Designing a minibinder against a TlpA family disulfide reductase

The target is a TlpA family protein disulfide reductase from a Gammaproteobacteria bacterium. Its site is mostly loops, with an exposed tryptophan and a few helical residues, and it faces a helical binder of 86 residues. All structures and binding changes here are computed predictions, not measurements.

Target sequence: MTERMRARWGGAALAGLLAVAGTVSAATELEGQDAPDFVLKSVSGKNLRLSEYRGDVVMLSFWASWCGECRAQLEHLGAMRERYRDAGIELLAVSLDQSARQASEGSAGARYPVLHDAGGEVGRLYDVTTMPVMVLIDRGGVVREVFEGFRRGNDEQYLTEVRALLRE

Starting binder: MSSSSATSVRELQDSENLQEFLEEFRDFLRRNGRDVGDNLQEVLDNFYEFIGERFPDAFKSQENHQIIFQVYQSGQFRRFVARERQ

Predicted structure:
């Protein structure tokens, strides 16, 4: 288990200096905690802050235009957002692409906010090391589940978990 | 230096290879009269330009994109950028 030796500083990339308290080494370790707040510019030019979505169930997706599985995941999440939009759900799709132009071109036609994480700071804050990642956040801003990767059956899991959170 | 230069993006997963690659990136910046960048986007733009020069087919592979993503998320890359900014 090489991860144990690296997680003390390598997984969070910066934790390896000192016993830096509060550094999260893997996105799944966020479960049960307040989602780290951030502000990012959307591809439409607006600044969006995560904490302003308190009151909604938030699906926070990390993706990149070069990632085929990310596109498949976003298709399902987008459909779910449309189905439940009046029940208080939102999808924030954070692109880890090199440029805002790639993020914009890779998300053409999206009906949900697409944000660009210039330089990868928010991806690092959430310890995103592979993609896709979807962070499911309840109405109070607490991370309830983190989905790493996308495989058959995940769409049913998303639906089950989202419906449960919408009823809270 | 007895270490050989990286011949592919895949080799950048090794810390020593990455260190030598970043020295080449520094030389690229100097040769072009550039600072590393005043903000994260400029840093990334310079880095991607260097990668494309050094490995012309780098961006045709999802695996290479993933490796490059992990490189610039790494502490090693961040320390390099910090040093270049003084």
């Amino acid at each position: 288990m090489t991860e144990r030796m690296r997680a003390r500083w390598g997984g969070a990339a910066l934790a390896g200096l000192l016993a830096v308290a509060g550094t999260v080494s893997a996105a799944t370790e966020l479960e049960g905690q307040d989602a780290p707040d951030f502000v990012l510019k959307s591809v439409s030019g607006k600044n969006l802050r995560l904490s302003e979505y308190r009151g909604d169930v938030v699906m926070l997706s990390f993706w990149a235009s070069w990632c085929g599985e990310c596109r498949a995941q976003l298709e399902h999440l987008g459909a779910m957002r449309e189905r439940y939009r009046d029940a208080g759900i939102e999808l924030l799709a954070v692109s880890l692409d090199q440029s805002a132009r790639q993020a914009s071109e890779g998300s053409a036609g999206a009906r949900y906010p697409v944000l660009h994480d210039a330089g990868g700071e928010v991806g690092r804050l959430y310890d995103v090391t592979t993609m896709p990642v979807m962070v499911l956040i309840d109405r109070g801003g607490v991370v309830r589940e983190v989905f790493e990767g996308f495989r058959r059956g995940n769409d049913e899991q998303y639906l089950t978990e989202v419906r449960a959170l919408l009823r809270e | 230096m007895s270490s050989s230069s990286a011949t592919s993006v895949r080799e950048l997963q090794d810390s020593e290879n990455l260190q030598e690659f970043l020295e080449e990136f520094r030389d690229f910046l100097r040769r072009n009269g550039r600072d590393v960048g005043d903000n994260l986007q400029e840093v990334l733009d310079n880095f991607y330009e260097f990668i494309g020069e050094r490995f012309p087919d780098a961006f045709k592979s999802q695996e290479n994109h993933q490796i490059i993503f992990q490189v610039y998320q790494s502490g090693q890359f961040r320390r390099f950028v910090a040093r270049e900014r003084q």

At the start, the binder's third helix lies against target Gln98 and Gly119. Its fourth runs from target Trp66 to Arg124, setting binder Phe69 among target Leu96, Val128, Thr129 and Met131.

Asn39Asp/Gln62Asp is predicted to make the binder far more potent than the starting design. Binder position 39, in a loop, has no steady contact either way. Binder Asp62 gives up the glutamine's packing on target Trp66 and Cys67 but keeps its hydrogen bond to the Gly68 backbone, where a carboxylate may suit a helical amide. The pose also shifts: binder Gln66 moves its hydrogen bond from the backbone of target Thr129 to that of Met131, and binder Tyr72 gains one to target Gly119. Both substitutions carry forward as the current lead.

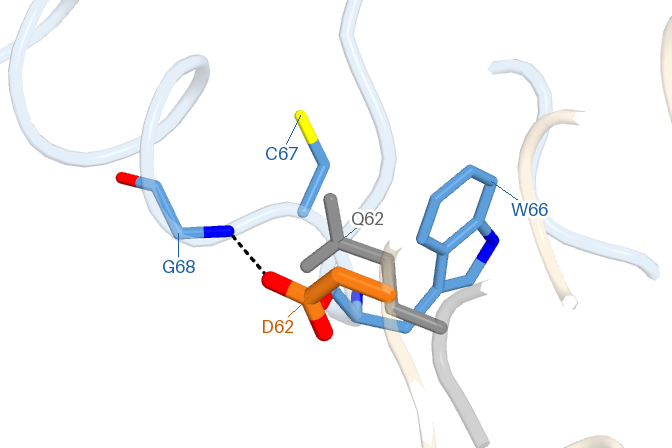
Gln62Asp beside target Trp66, Cys67 and Gly68, with the old side chain gray, the new one orange and the target blue. Each close-up shows one of several predicted models, with close polar atoms joined by dashes; the text goes by what most predictions agree on, which may be fewer bonds.

Following Gln41Leu/Gln73Phe, the modelled complex is much less stable than the current lead's. Binder Gln41 hydrogen bonds to the target backbone at Gln98 and Gly119, and binder Gln73 to target Arg124 and the Val128 backbone. Their replacements only pack, around target Gly119 and Arg124, which may not repay the lost bonds.

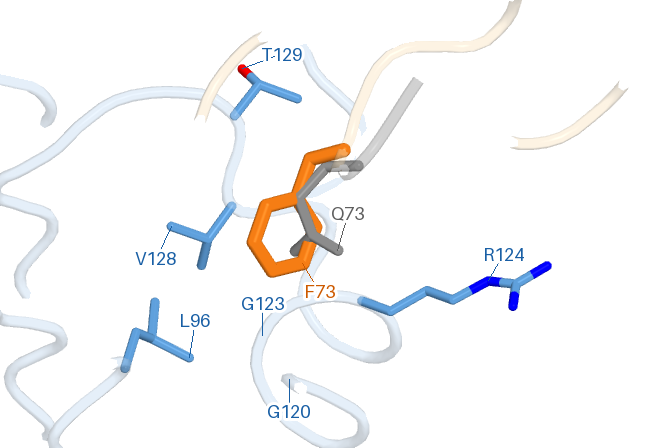
Gln73Phe near target Gly120, Gly123, Arg124 and Val128.

If Tyr48Trp/Gln70Val were made, binding would be expected to suffer badly. In the current lead, binder Tyr48 rests on target Gln98 and binder Gln70 on target Thr130. The variant cannot be placed reliably, so its contacts offer no explanation.

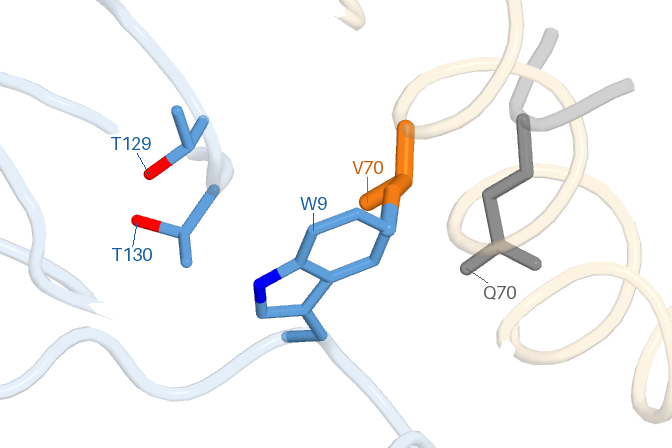
Gln70Val beside target Thr129 and Thr130.

For His65Arg/Gln66Arg, the prediction is greatly reduced binding. Both arginines still lie against target Trp66, but binder position 66 loses its packing and backbone hydrogen bond with target Met131, and binder Asp62 lets go of target Gly68. Covering the tryptophan is apparently not enough.

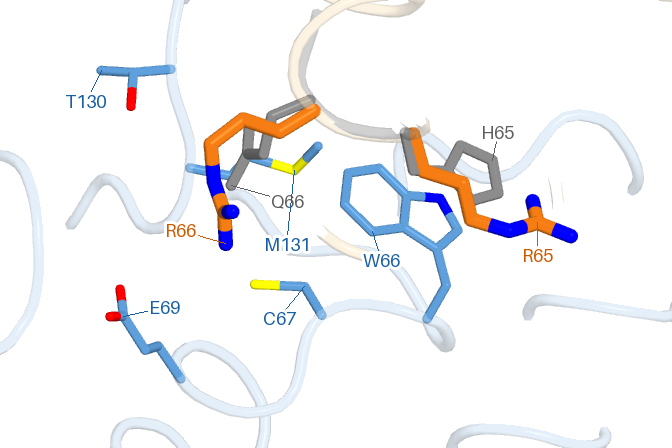
His65Arg/Gln66Arg around target Trp66, Thr130 and Met131.

The model suggests that Ser8Asn/Asp62Glu leaves recognition of the target about the same. Binder position 8 makes no lasting contact. Binder Glu62 keeps the bond to target Gly68 and adds packing on Trp66 and Cys67, while binder Gln66 stops packing on target Met131. Either acid seems acceptable, and the current lead stays.

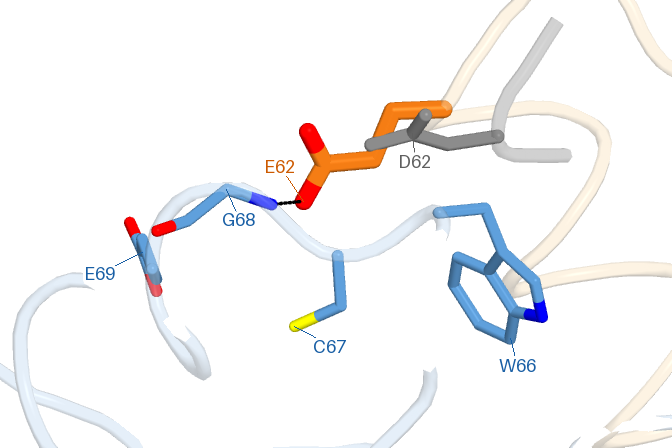
Asp62Glu beside target Trp66, Cys67 and Gly68.

Judged against the current lead, the Asp62Phe/His65Leu design's predicted hold is far looser. No dependable pose emerges. A phenylalanine side chain cannot reproduce the hydrogen bond to target Gly68, which is one plausible cost, though the histidine against target Trp66 is gone too.

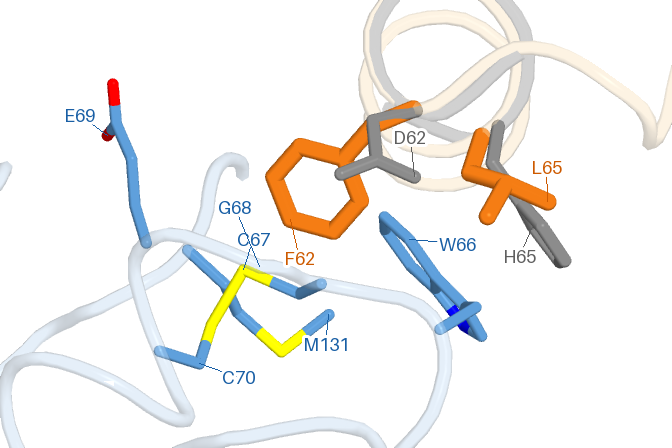
Asp62Phe/His65Leu laid onto the earlier pose, near target Trp66 and Gly68.

Asp45Glu/Arg78Gln may, by this prediction, render the binder much less potent. Removing binder Arg78 should ease repulsion with target Arg124, but the glutamine scarcely reaches that residue. The longer acid at binder position 45 loses its hydrogen bond to target Gln98, as does binder Gln41. These losses probably outweigh any electrostatic relief.

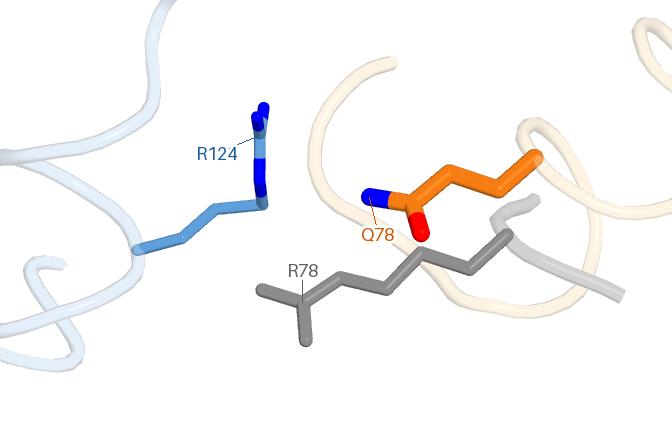
Arg78Gln beside target Arg124.

After Phe69Lys/Gln73Leu, the complex is computed to be far less stable. Its geometry is uncertain, but lysine would bring a charge to the largely nonpolar patch around target Leu96, Val128 and Met131, and leucine cannot keep the glutamine's hydrogen bonds.

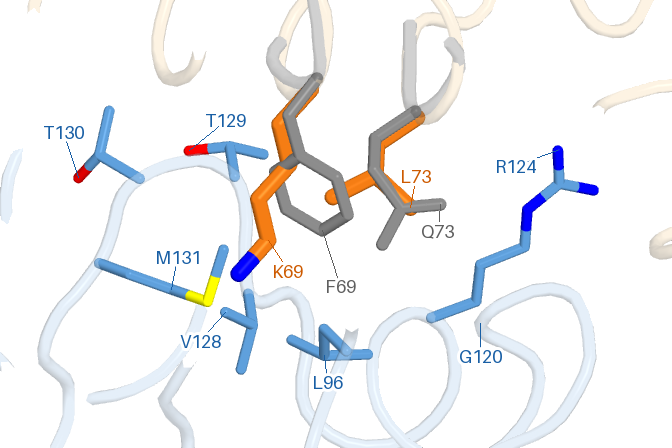
Phe69Lys/Gln73Leu laid onto the earlier pose, among target Leu96, Arg124, Val128 and Met131.

With Asp62Ile/His65Gln, predicted binding would be severely compromised. The binder finds no convincing placement. Isoleucine has no side-chain acceptor for target Gly68, and glutamine may cover target Trp66 less well than a histidine ring, but the two effects cannot be separated.

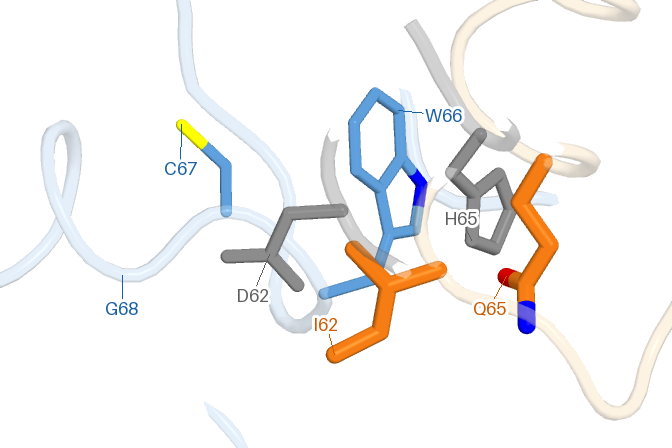
Asp62Ile/His65Gln beside target Trp66, Cys67 and Gly68.

Next is Asp62Met/Gln66Glu, and the predicted call is much weaker binding. There is no trustworthy structure to inspect. Both original residues hydrogen bond to the target backbone, at Gly68 and Met131 respectively, so the pair may disturb two anchors at once.

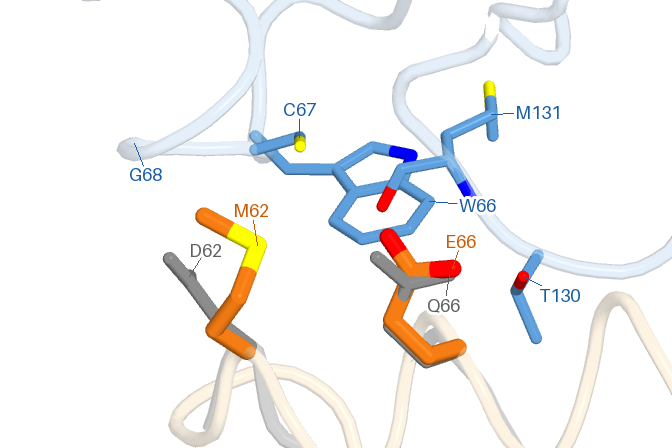
Asp62Met/Gln66Glu laid onto the earlier pose, near target Trp66, Gly68 and Met131.

Modelling suggests that Gln73Met/Gln76Arg enhances recognition of the target. Binder Met73 trades the glutamine's hydrogen bonds for packing on target Gly123, Arg124 and Thr129, and binder Phe69 now also reaches target Thr130. Flexible, unbranched methionine may fit better than phenylalanine or leucine, although each of those came with another substitution. Binder position 76 has no steady contact before or after, but its contribution cannot be excluded. Both substitutions join the current lead.

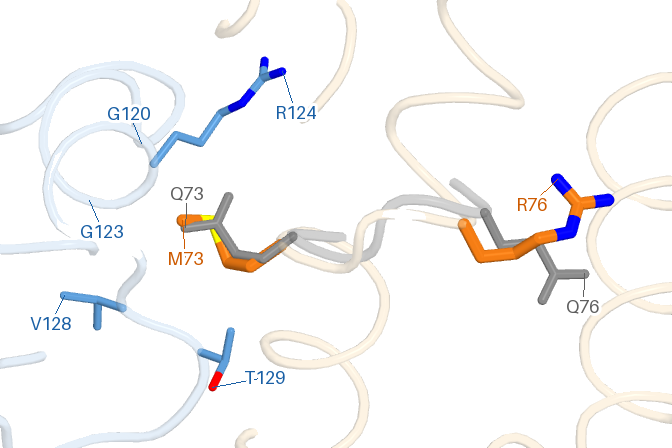
Gln73Met/Gln76Arg with target Gly123, Arg124 and Thr129.

Against this new lead, Leu44Ile/Phe69Val has a much looser modelled grip. Binder position 44 moves from target Gln98 to Gly119. Where the phenylalanine ring spans target Leu96 and Val128 through Met131, valine only grazes Trp66 and Leu96, probably leaving the central patch underfilled.

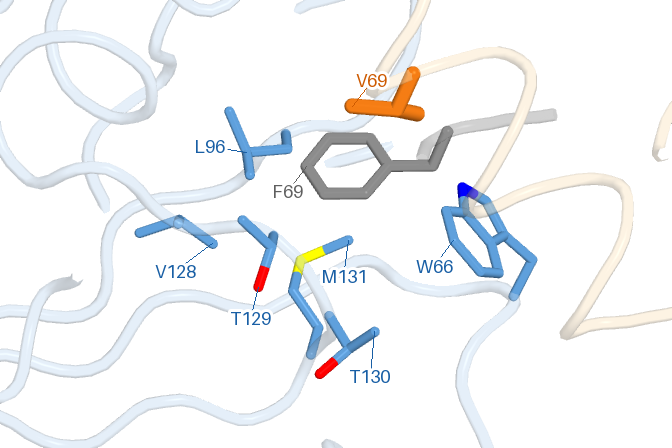
Phe69Val among target Trp66, Leu96, Val128 and Met131.

Leu40Ile/Asp62Asn is expected to leave the binder far less potent. Binder Ile40 touches target Ala118 and Gly119 but loses the leucine's reach to Glu121 and Arg124. Binder Asn62 merely brushes target Trp66 and Gly68, without the hydrogen bond. Both substitutions look conservative, so branching at one position, charge at the other, or both seem to matter.

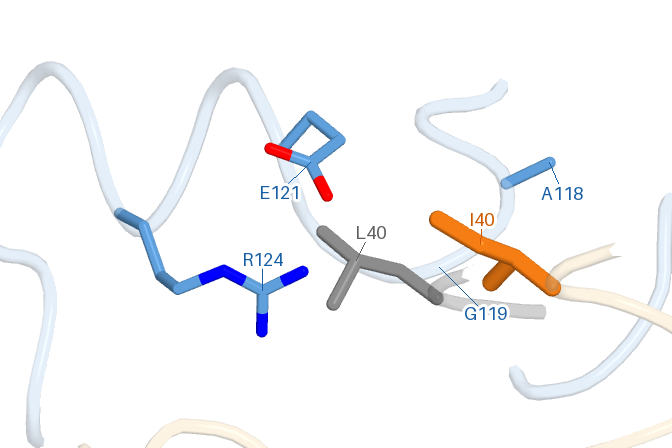
Leu40Ile near target Ala118, Gly119, Glu121 and Arg124.

Following Gln41Glu/His65Leu, the predicted complex is much less stable. Binder Leu65 still packs against target Trp66, whereas binder Glu41 loses the backbone bonds to target Gln98 and Gly119 and just skims Ala118. Glutamate lacks the amide's hydrogen bond donor, which may be what this loop needs.

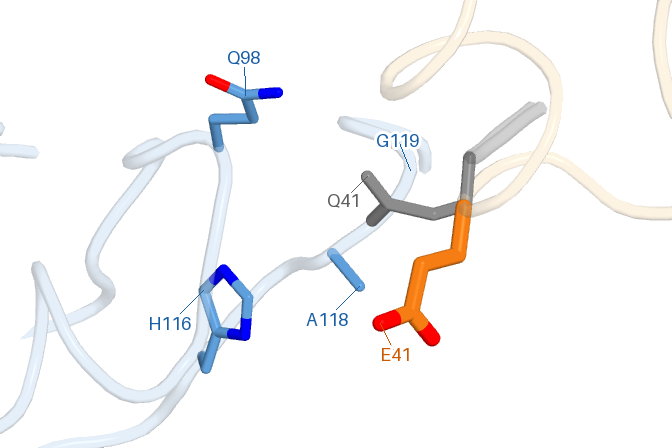
Gln41Glu near target Gln98, Ala118 and Gly119.

Were Phe69Pro/Tyr72Asn made, computed binding would fall sharply. The pose is unresolved, but the pair removes both the central ring and the tyrosine that packs and hydrogen bonds at target Gly119. Proline probably also distorts the binder's fourth helix.

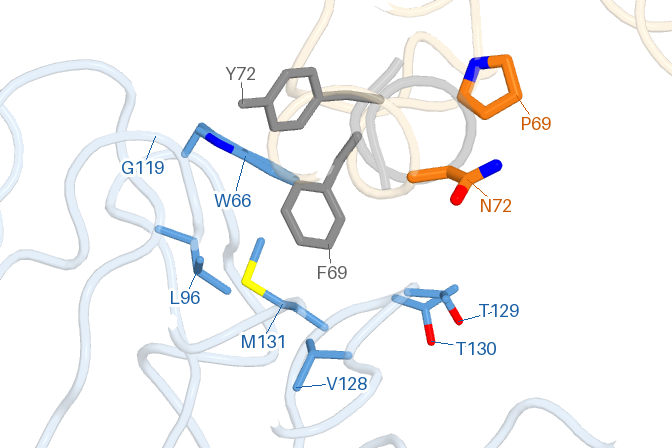
Phe69Pro/Tyr72Asn laid onto the earlier pose, near target Leu96, Gly119 and Met131.

For Asp45Tyr/Phe69Leu, the prediction is a large drop in binding. With no credible pose, the reasons are guesses: leucine may be too small to replace the ring, and tyrosine is unlikely to preserve the aspartate's bond to target Gln98.

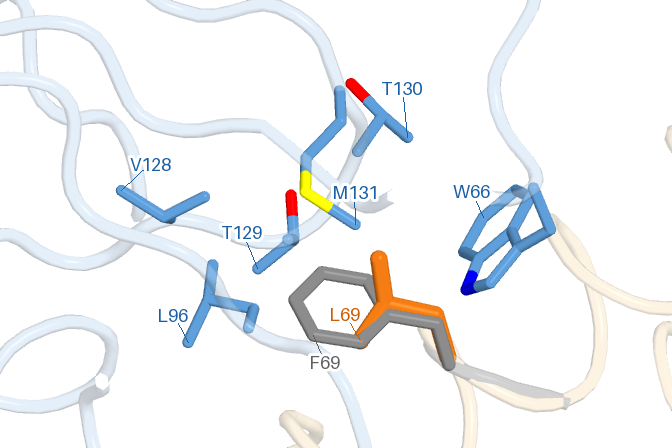
Phe69Leu laid onto the earlier pose, among target Leu96, Val128 and Met131.

The model indicates that Leu40Tyr/Gln41Arg strongly hinders recognition. Binder Tyr40 lies on target Ala118 and Gly119, losing Glu121 and Arg124 just as isoleucine does. Binder Arg41 holds no steady contact, so the glutamine's lost backbone bonds are again a likely cost.

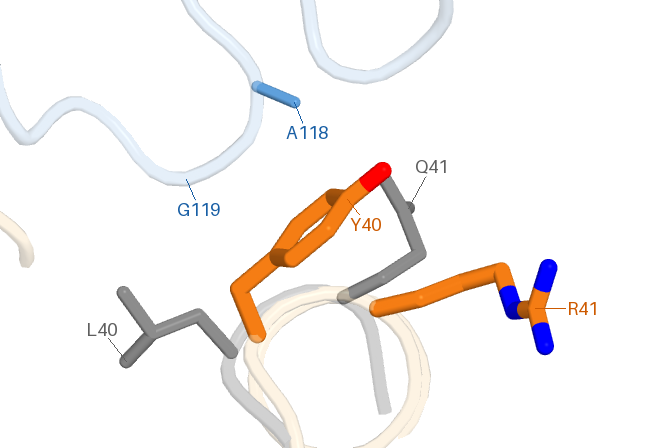
Leu40Tyr/Gln41Arg beside target Ala118 and Gly119, with the old binder laid onto the new pose.

The best design overall carries Asn39Asp/Gln62Asp/Gln73Met/Gln76Arg. It is predicted to bind far better than the start, with a confidently modelled interface.

Final binder: MSSSSATSVRELQDSENLQEFLEEFRDFLRRNGRDVGDDLQEVLDNFYEFIGERFPDAFKSDENHQIIFQVYMSGRFRRFVARERQ

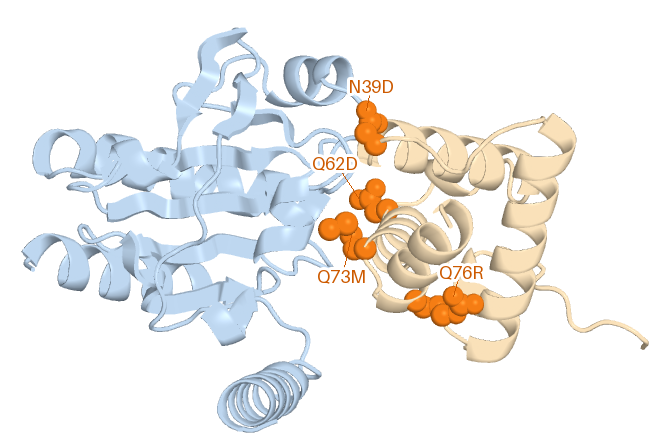
The final complex, with the target pale blue, the binder pale orange and the side chains that differ from the start as orange spheres.

Since every design pairs two substitutions, preferences at single positions remain inferences. On the binder's fourth helix, the predictions favor Phe69 filling the patch around target Leu96, Val128 and Met131, and an acid at 62, aspartate or glutamate, facing the target Gly68 backbone. They also favor binder His65 and Gln66 against target Trp66, binder Tyr72 at target Gly119, and a flexible methionine at 73 along target Arg124. On the third helix, they favor binder Leu40 for packing, with Gln41 and Asp45 hydrogen bonding around target Gln98.

They disfavor designs that shrink or charge binder position 69, remove the acid at 62, or replace the glutamines at 41 and 66 that bond to the target backbone. Along these loops, even a small change in side-chain length, branching or charge deserves caution.